# Designing a minibinder for an actinomycete carrier domain

The target is a carrier domain-containing protein from Actinomycetes, possibly just one domain of it: MTTSDIASLTQDDLTAWCRQAVAELLEIPVADVDPAADFDRLGLDSALAVSLLIDIEERYGVDLPPEALFENPTLNAVSAYLHTAIQQQRGQ

The starting design is a 76-residue minibinder: GPSPEEIIEKFEKIIEKLMPMLKDLKKRFRELKKKPDPDEETEEKIKRLKRQIRKVIEWIEEYEPEMPFLKRLLNQ

Backbone model:
């Protein structure tokens, strides 16, 4: 995936990818991964949440800080953080 | 922007969350390493735990070295 392709991704694109990644980590259907739910309600413990950020770094080349997991622990919030970080990192 | 005191409080809050997480990850890693003949699923879990531990250590190392220095500056 090129820098220009990554920069065109919307937050919805990122949320969809994160939902699939979490579905795989939790071994549940993607339809059961509510992007507005707190990680506790999803059963996504802190260890698996760290795996999500590692997977994000491998996929998008963005190293999200631990605040992304603690301040508002939902997939909508993570994807918003990611979208902002992609735009800032690529648009320098 | 945030004051030095606000920066210190943020770092302390983050470290307080990261340290028990690291302790839990290391415990899970030790438990899986005890298995004498791990299957493929267990080996994958071990690899994932190593990456998680490394990531959490990296975060701690970014925050913890700054804390003693910042606290000393505030006490001058």
């Amino acid at each position: 995936m090129t820098t220009s392709d990554i920069a065109s991704l919307t937050q919805d694109d990122l949320t969809a990818w994160c939902r699939q990644a979490v579905a795989e980590l939790l071994e549940i259907p993607v339809a059961d991964v509510d992007p507005a739910a707190d990680f506790d309600r999803l059963g996504l413990d802190s260890a698996l949440a760290v795996s999500l950020l590692i997977d994000i770094e491998e996929r998008y080349g963005v190293d999200l800080p631990p605040e992304a997991l603690f301040e508002n622990p939902t997939l909508n919030a993570v994807s918003a953080y990611l979208h902002t970080a992609i735009q800032q990192q690529r648009g320098q | 922007g945030p004051s030095p005191e606000e920066i210190i409080e943020k770092f302390e809050k983050i470290i307080e969350k990261l340290m028990p997480m690291l302790k839990d990850l290391k415990k899970r890693f030790r438990e899986l390493k005890k298995k004498p003949d791990p299957d493929e699923e267990t080996e994958e879990k071990i690899k994932r735990l190593k990456r998680q531990i490394r990531k959490v250590i990296e975060w701690i190392e970014e925050y913890e070295p700054e804390m003693p220095f910042l606290k000393r500056l505030l006490n001058q």

All structures and changes in binding described here are computed, and none has been measured.

1. With K10R/K55H in the binder, predicted binding is reduced. Arg10 keeps lysine's salt bridge to the target's Glu67 and adds one to Glu71. On the second helix, Lys55 lies across the target's Val50 and Ile54 and pairs with Glu57 and Asp63, whereas His55 keeps only Ile54 and a hydrogen bond to Glu57. The shorter, mostly neutral histidine is the likelier cause, though neither substitution is tested alone. The starting design stays.

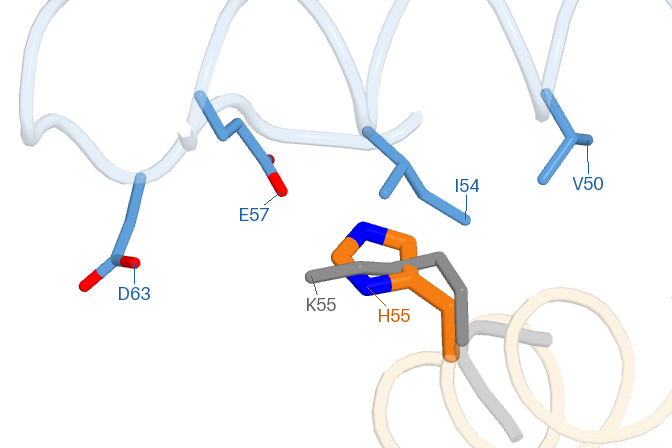
K55H beside the target's Val50, Ile54, Glu57 and Asp63, with the old side chain gray, the new one orange and target residues blue. Each close-up shows one of several predicted models, with close polar atoms joined by dashes; the text follows the consensus of the predictions, so the two can differ.

2. R51A/Q52A improves predicted binding and becomes the best design so far. Arg51 gives up a salt bridge to the target's Glu58 and most of its contact with Ile54. Gln52 loses hydrogen bonds to the target's Ser51 and Ala47 backbone, leaving an alanine against Val50. Lost contacts do not explain a gain, but smaller side chains may let the binder's second helix settle more comfortably. The credit belongs to the pair.

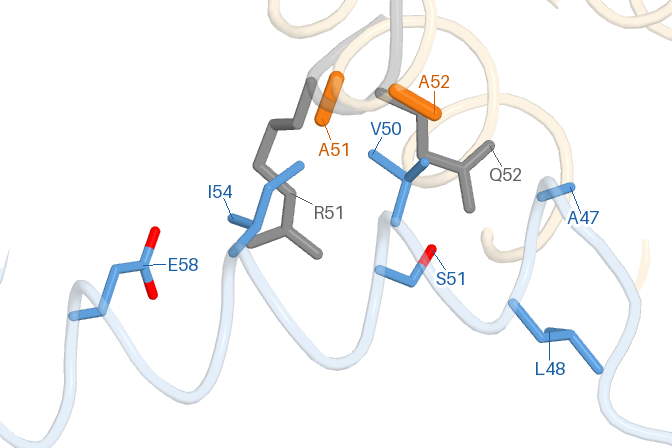
R51A/Q52A with the target's Ala47, Val50, Ser51, Ile54 and Glu58.

3. Computed binding goes up with L25I, which is carried forward. On the binder's first helix, Leu25 touches only the target's Ala47, while Ile25 reaches Ser46 too. Isoleucine branches closer to the backbone, which may suit these two small residues. Neighboring contacts shift as well, so the gain may not be purely local.

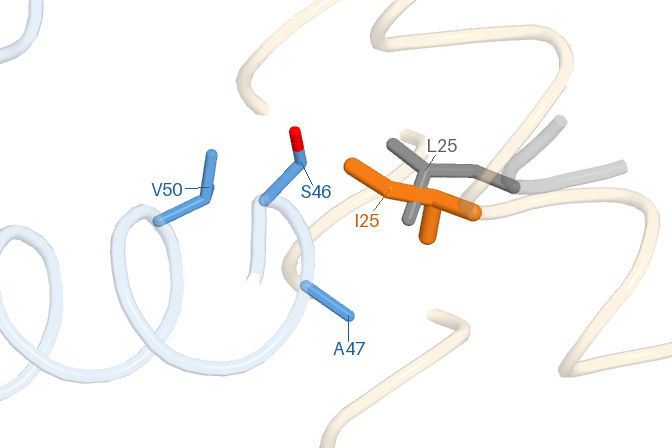
L25I beside the target's Ser46, Ala47 and Val50.

4. E66R leaves predicted binding unchanged and is not kept. Position 66 is on the binder's third helix, where neither glutamate nor arginine makes a lasting contact with the target. Reversing a charge this far from the interface appears to matter little.

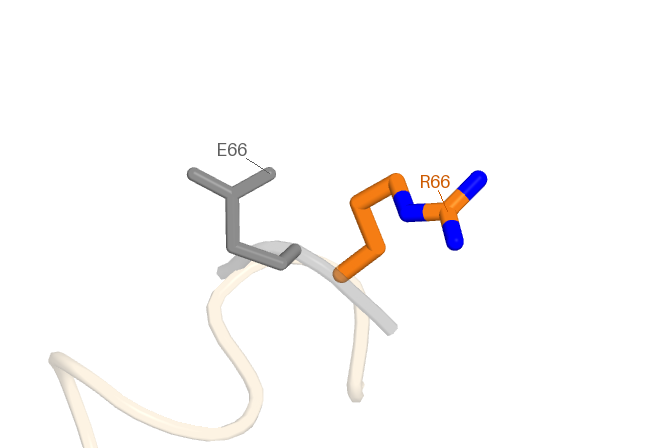
E66R, with no target residue close enough to draw.

5. R28E ranks about level with the best design so far and is set aside. Arg28, on the first helix, forms a salt bridge with the target's Asp45, and glutamate puts two negative charges together instead. That looks costly, so the tolerance suggests this pairing contributes little, perhaps because water screens it.

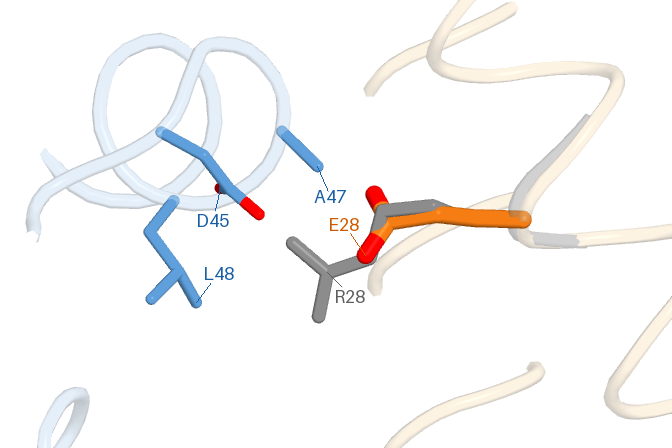
R28E near the target's Asp45, Ala47 and Leu48.

6. With A52L, the binder is far less likely to bind, by the model, so alanine stays. Ala52 touches only the target's Val50, while leucine presses against Ala47, Val50 and Ser51. The extra contact probably amounts to crowding, with the larger side chain wedged between the helices. This fits the earlier gain when Gln52 was trimmed along with Arg51.

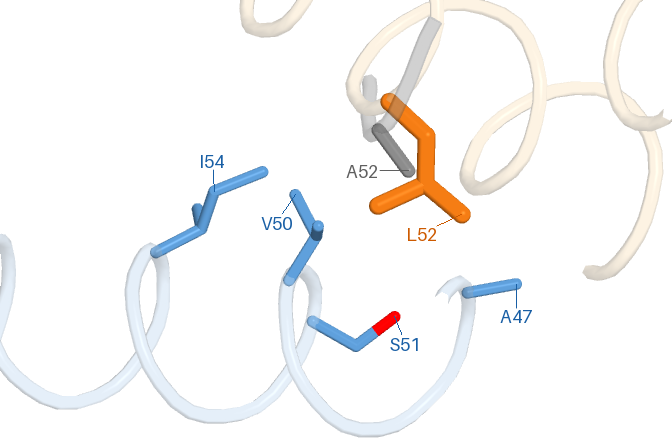
A52L against the target's Ala47, Val50, Ser51 and Ile54.

7. E41F makes no real difference to computed binding and is dropped. Glu41, on the second helix, sits near the like-charged Glu27 of a target loop. Phenylalanine removes that pairing but finds nothing to rest against. Any repulsion there seems to be weak.

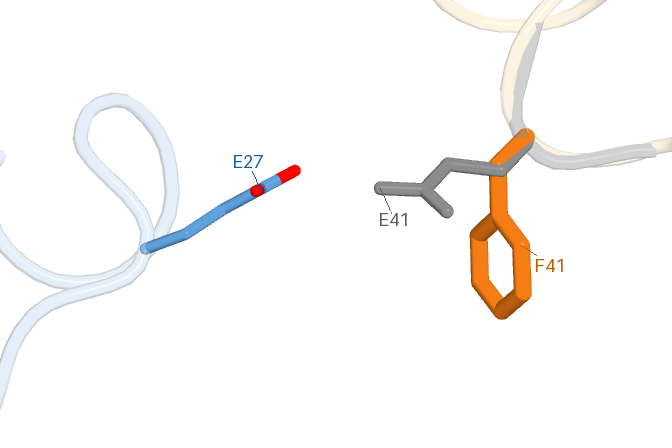
E41F near the target's Glu27.

8. Predicted binding holds steady with W59Q, and the best design so far keeps its tryptophan. Trp59, on the second helix, covers the target's Val50, Leu53, Pro65 and Pro66. Glutamine touches just Pro66 and Glu67. The contacts do not readily explain why losing so much nonpolar surface is tolerated, although small rearrangements, such as the binder's Ile25 reaching Val50, may compensate.

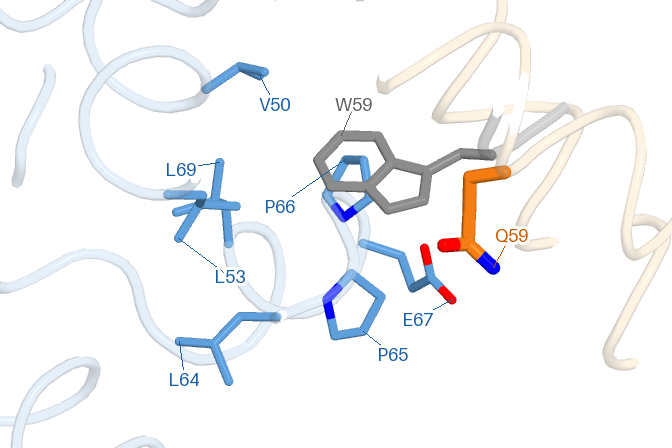
W59Q among the target's Val50, Leu53, Pro65, Pro66 and Glu67.

9. K17H/V56A ranks worse and is not adopted. On the first helix, His17 rests on the target's Phe70 much as lysine does. On the second, Val56 touches the target's Val50, and alanine falls short of it. Losing that hydrophobic contact is a plausible cause, but the two substitutions cannot be separated here.

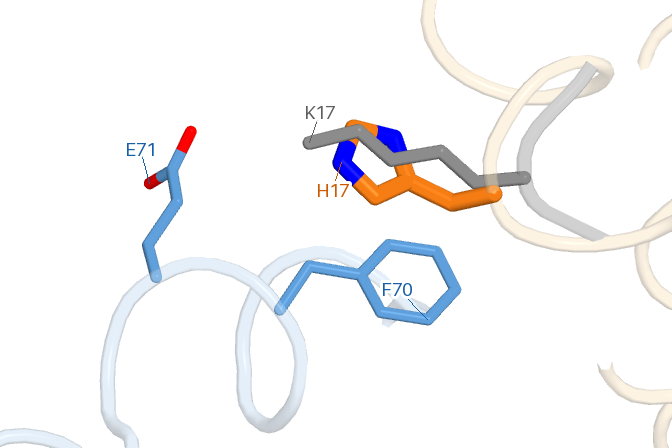
K17H beside the target's Phe70 and Glu71.

10. For K45Y/A52L, computed binding goes down sharply, and the variant is discarded. Beforehand, the binder's Lys45 pairs with the target's Glu27 and Ala52 sits against Val50. The variant cannot be placed reliably on the target, so its contacts are unknown. A52L alone already causes a large drop, so this says little about tyrosine at 45.

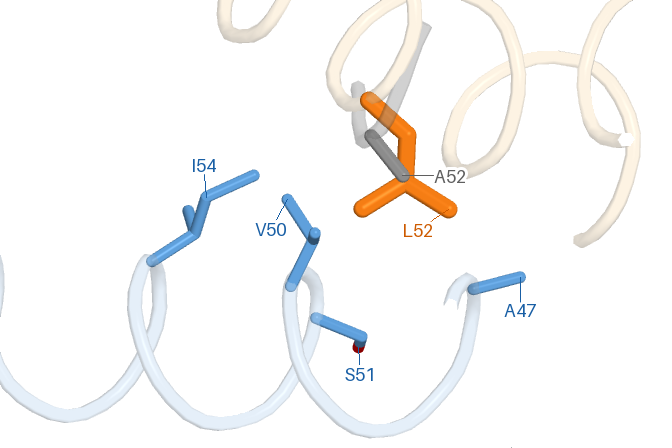
A52L with the target's Ala47, Val50, Ser51 and Ile54.

11. L18Q/K55R greatly reduces predicted binding and is left behind. Leu18, on the first helix, nestles against the target's Pro66 and Phe70, which glutamine only grazes. Arg55 keeps Ile54 and the Glu57 salt bridge and adds a hydrogen bond to the target's Leu64 backbone, but leaves Val50. A polar group facing a nonpolar patch is the more obvious liability, though arginine may contribute.

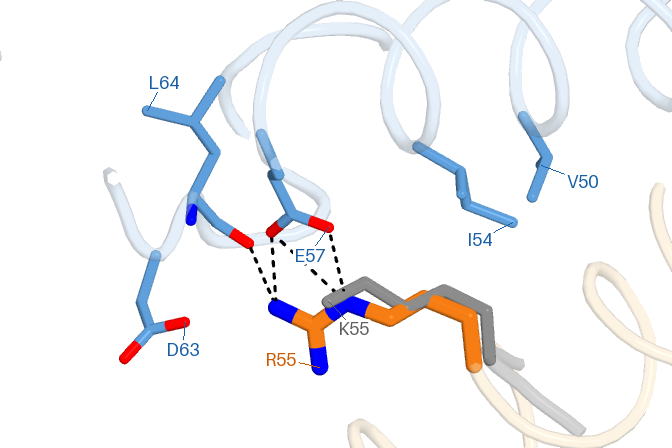
K55R with the target's Val50, Ile54, Glu57, Asp63 and Leu64.

12. K10H makes the design more likely to bind, by the model, and joins the best design so far. By now Lys10, on the first helix, only brushes the target's Glu67. Histidine lies against that glutamate and hydrogen-bonds to it, and the binder's Tyr63 hydrogen-bonds to it as well. A compact, less flexible donor may hold Glu67 better than a long charged side chain.

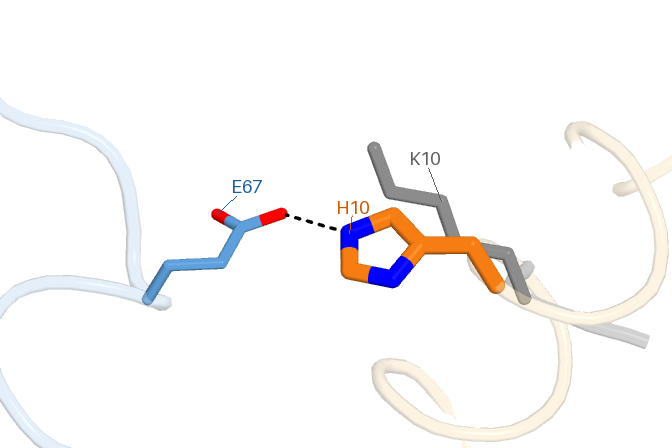
K10H beside the target's Glu67.

13. Computed binding falls with L18V/E41R, so neither is kept. Val18 still touches the target's Phe70, as leucine does, but the binder's Ile14 loses its contact with that ring. Arg41 replaces a like charge yet hardly reaches the target's Glu27. Since position 41 tolerates phenylalanine, suspicion leans toward valine, which is smaller than leucine and less suited to a helix.

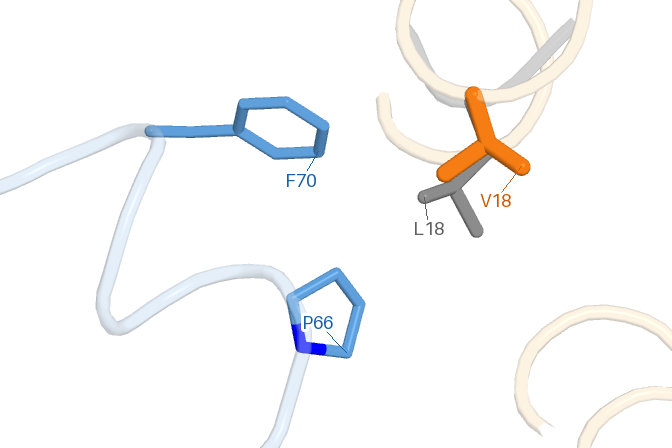
L18V next to the target's Pro66 and Phe70.

14. I14M/R28K ranks about the same, and the best design so far stands. On the first helix, Met14 covers the target's Pro66, Glu67 and Phe70 just as isoleucine does, and Lys28 preserves the salt bridge to Asp45. Both substitutions conserve the chemistry, which probably explains the flat result.

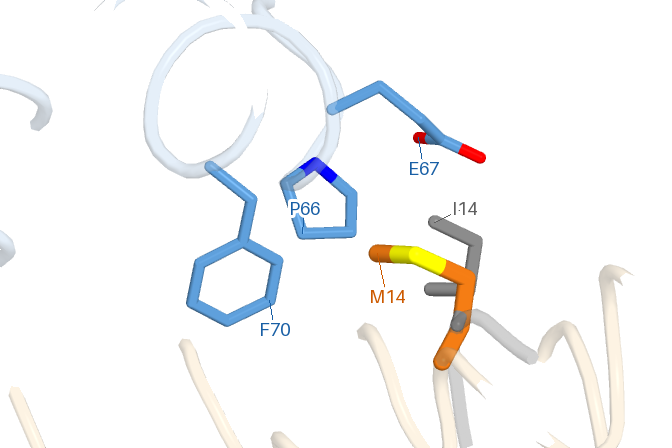
I14M against the target's Pro66, Glu67 and Phe70.

15. Predicted binding is also unchanged with K17L/R28K, which is not carried forward. Leu17 takes over lysine's contact with the target's Phe70, and Lys28 again pairs with Asp45. This suggests that position 17 serves through its hydrocarbon portion and can do without a charge.

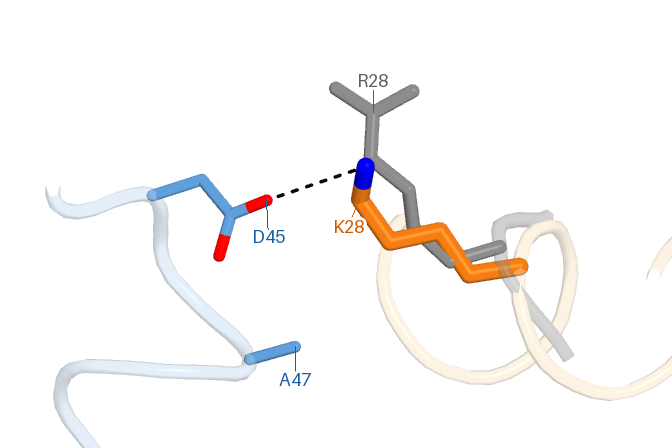
R28K near the target's Asp45 and Ala47.

16. K17P ranks far worse, so lysine remains. Proline keeps only a glancing contact with the target's Phe70. It also lacks a backbone amide hydrogen and tends to kink helices. In the middle of the first helix, it probably disturbs the neighboring binding residues too, and the binder's Ile25 does lose its contact with the target's Ser46.

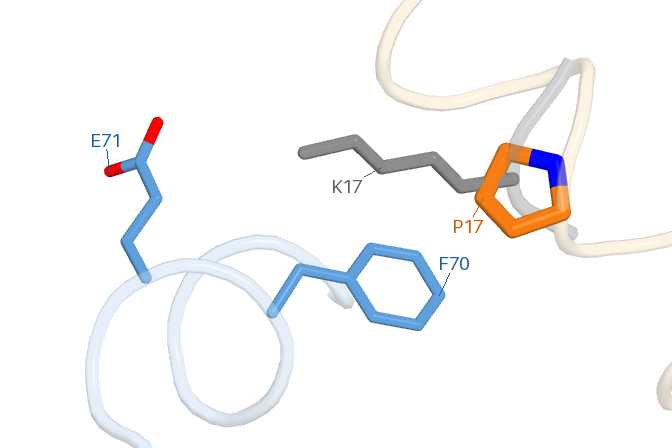
K17P beside the target's Phe70 and Glu71.

17. E12Q has no appreciable effect on computed binding and is passed over. Although position 12 lies on the first helix, neither glutamate nor glutamine engages the target, and the other contacts stay as they are. The charge here seems dispensable.

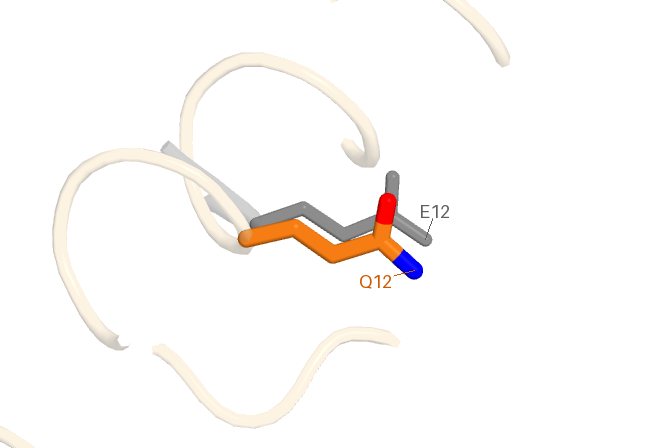
E12Q, with no target residue within drawing range.

18. L18R/E41L is much less likely to bind, by the model, and is rejected. Arg18 trades leucine's contact with the target's Phe70 for one with Pro66, and the binder's His10 loses its hold on Glu67. Leu41 makes no stable contact, like the tolerated phenylalanine before it. The likely problem is a long, charged side chain in a nonpolar spot, echoing the variant with glutamine at 18.

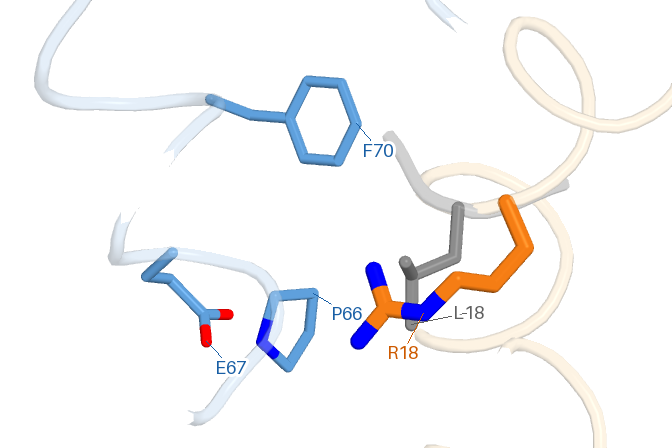
L18R with the target's Pro66, Glu67 and Phe70.

19. With M21S/K55M, predicted binding is sharply reduced, and the variant is not kept. Met21, on the first helix, spans the target's Ser46, Val50 and Phe70, a reach that serine lacks. Methionine at 55 could mimic lysine's hydrocarbon stem but not its salt bridges to Glu57 and Asp63. No dependable complex is predicted, so the new contacts are unknown, and either loss could be responsible.

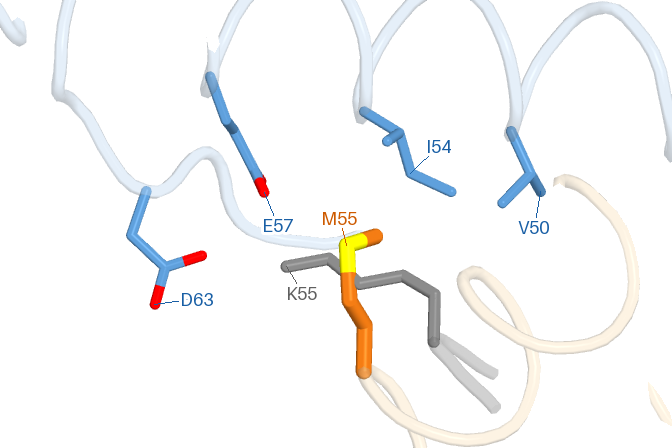
K55M, with the variant laid onto the earlier design's pose, beside the target's Val50, Ile54, Glu57 and Asp63.

The best design overall carries K10H/L25I/R51A/Q52A, ranks far better than the start and has a confidently predicted interface: GPSPEEIIEHFEKIIEKLMPMLKDIKKRFRELKKKPDPDEETEEKIKRLKAAIRKVIEWIEEYEPEMPFLKRLLNQ

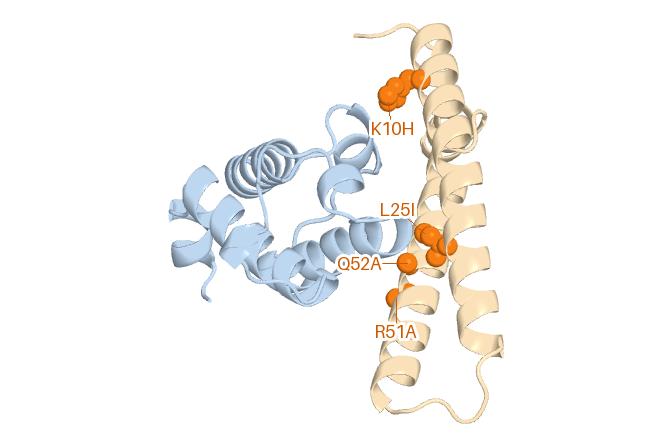
The final complex, with the target pale blue, the binder pale orange and side chains that differ from the start as orange spheres.

The predictions favor a binder that lays two helices over the target's nonpolar patch around Val50, Pro66 and Phe70. On the first helix, that means hydrophobic side chains at 14, 18 and 21, with isoleucine at 25 against the target's Ser46 and Ala47. Histidine is preferred at 10, where it shares the target's Glu67 with the binder's Tyr63. On the second helix, the predictions favor alanines at 51 and 52, valine at 56, and lysine at 55 to cross the target's Val50 and Ile54 and reach Glu57 and Asp63. The case for Leu18, Met21, Ala51, Lys55 and Val56 rests on paired substitutions, so it is less certain.

There appears to be freedom at binder positions 12, 28, 41 and 66, and even Trp59 can give way to glutamine. The predictions argue against bulk at 52 and proline at 17, and more tentatively against polar or smaller residues at 18 and 21 or replacing Lys55. On this target, they tend to reward a close fit more than added contacts.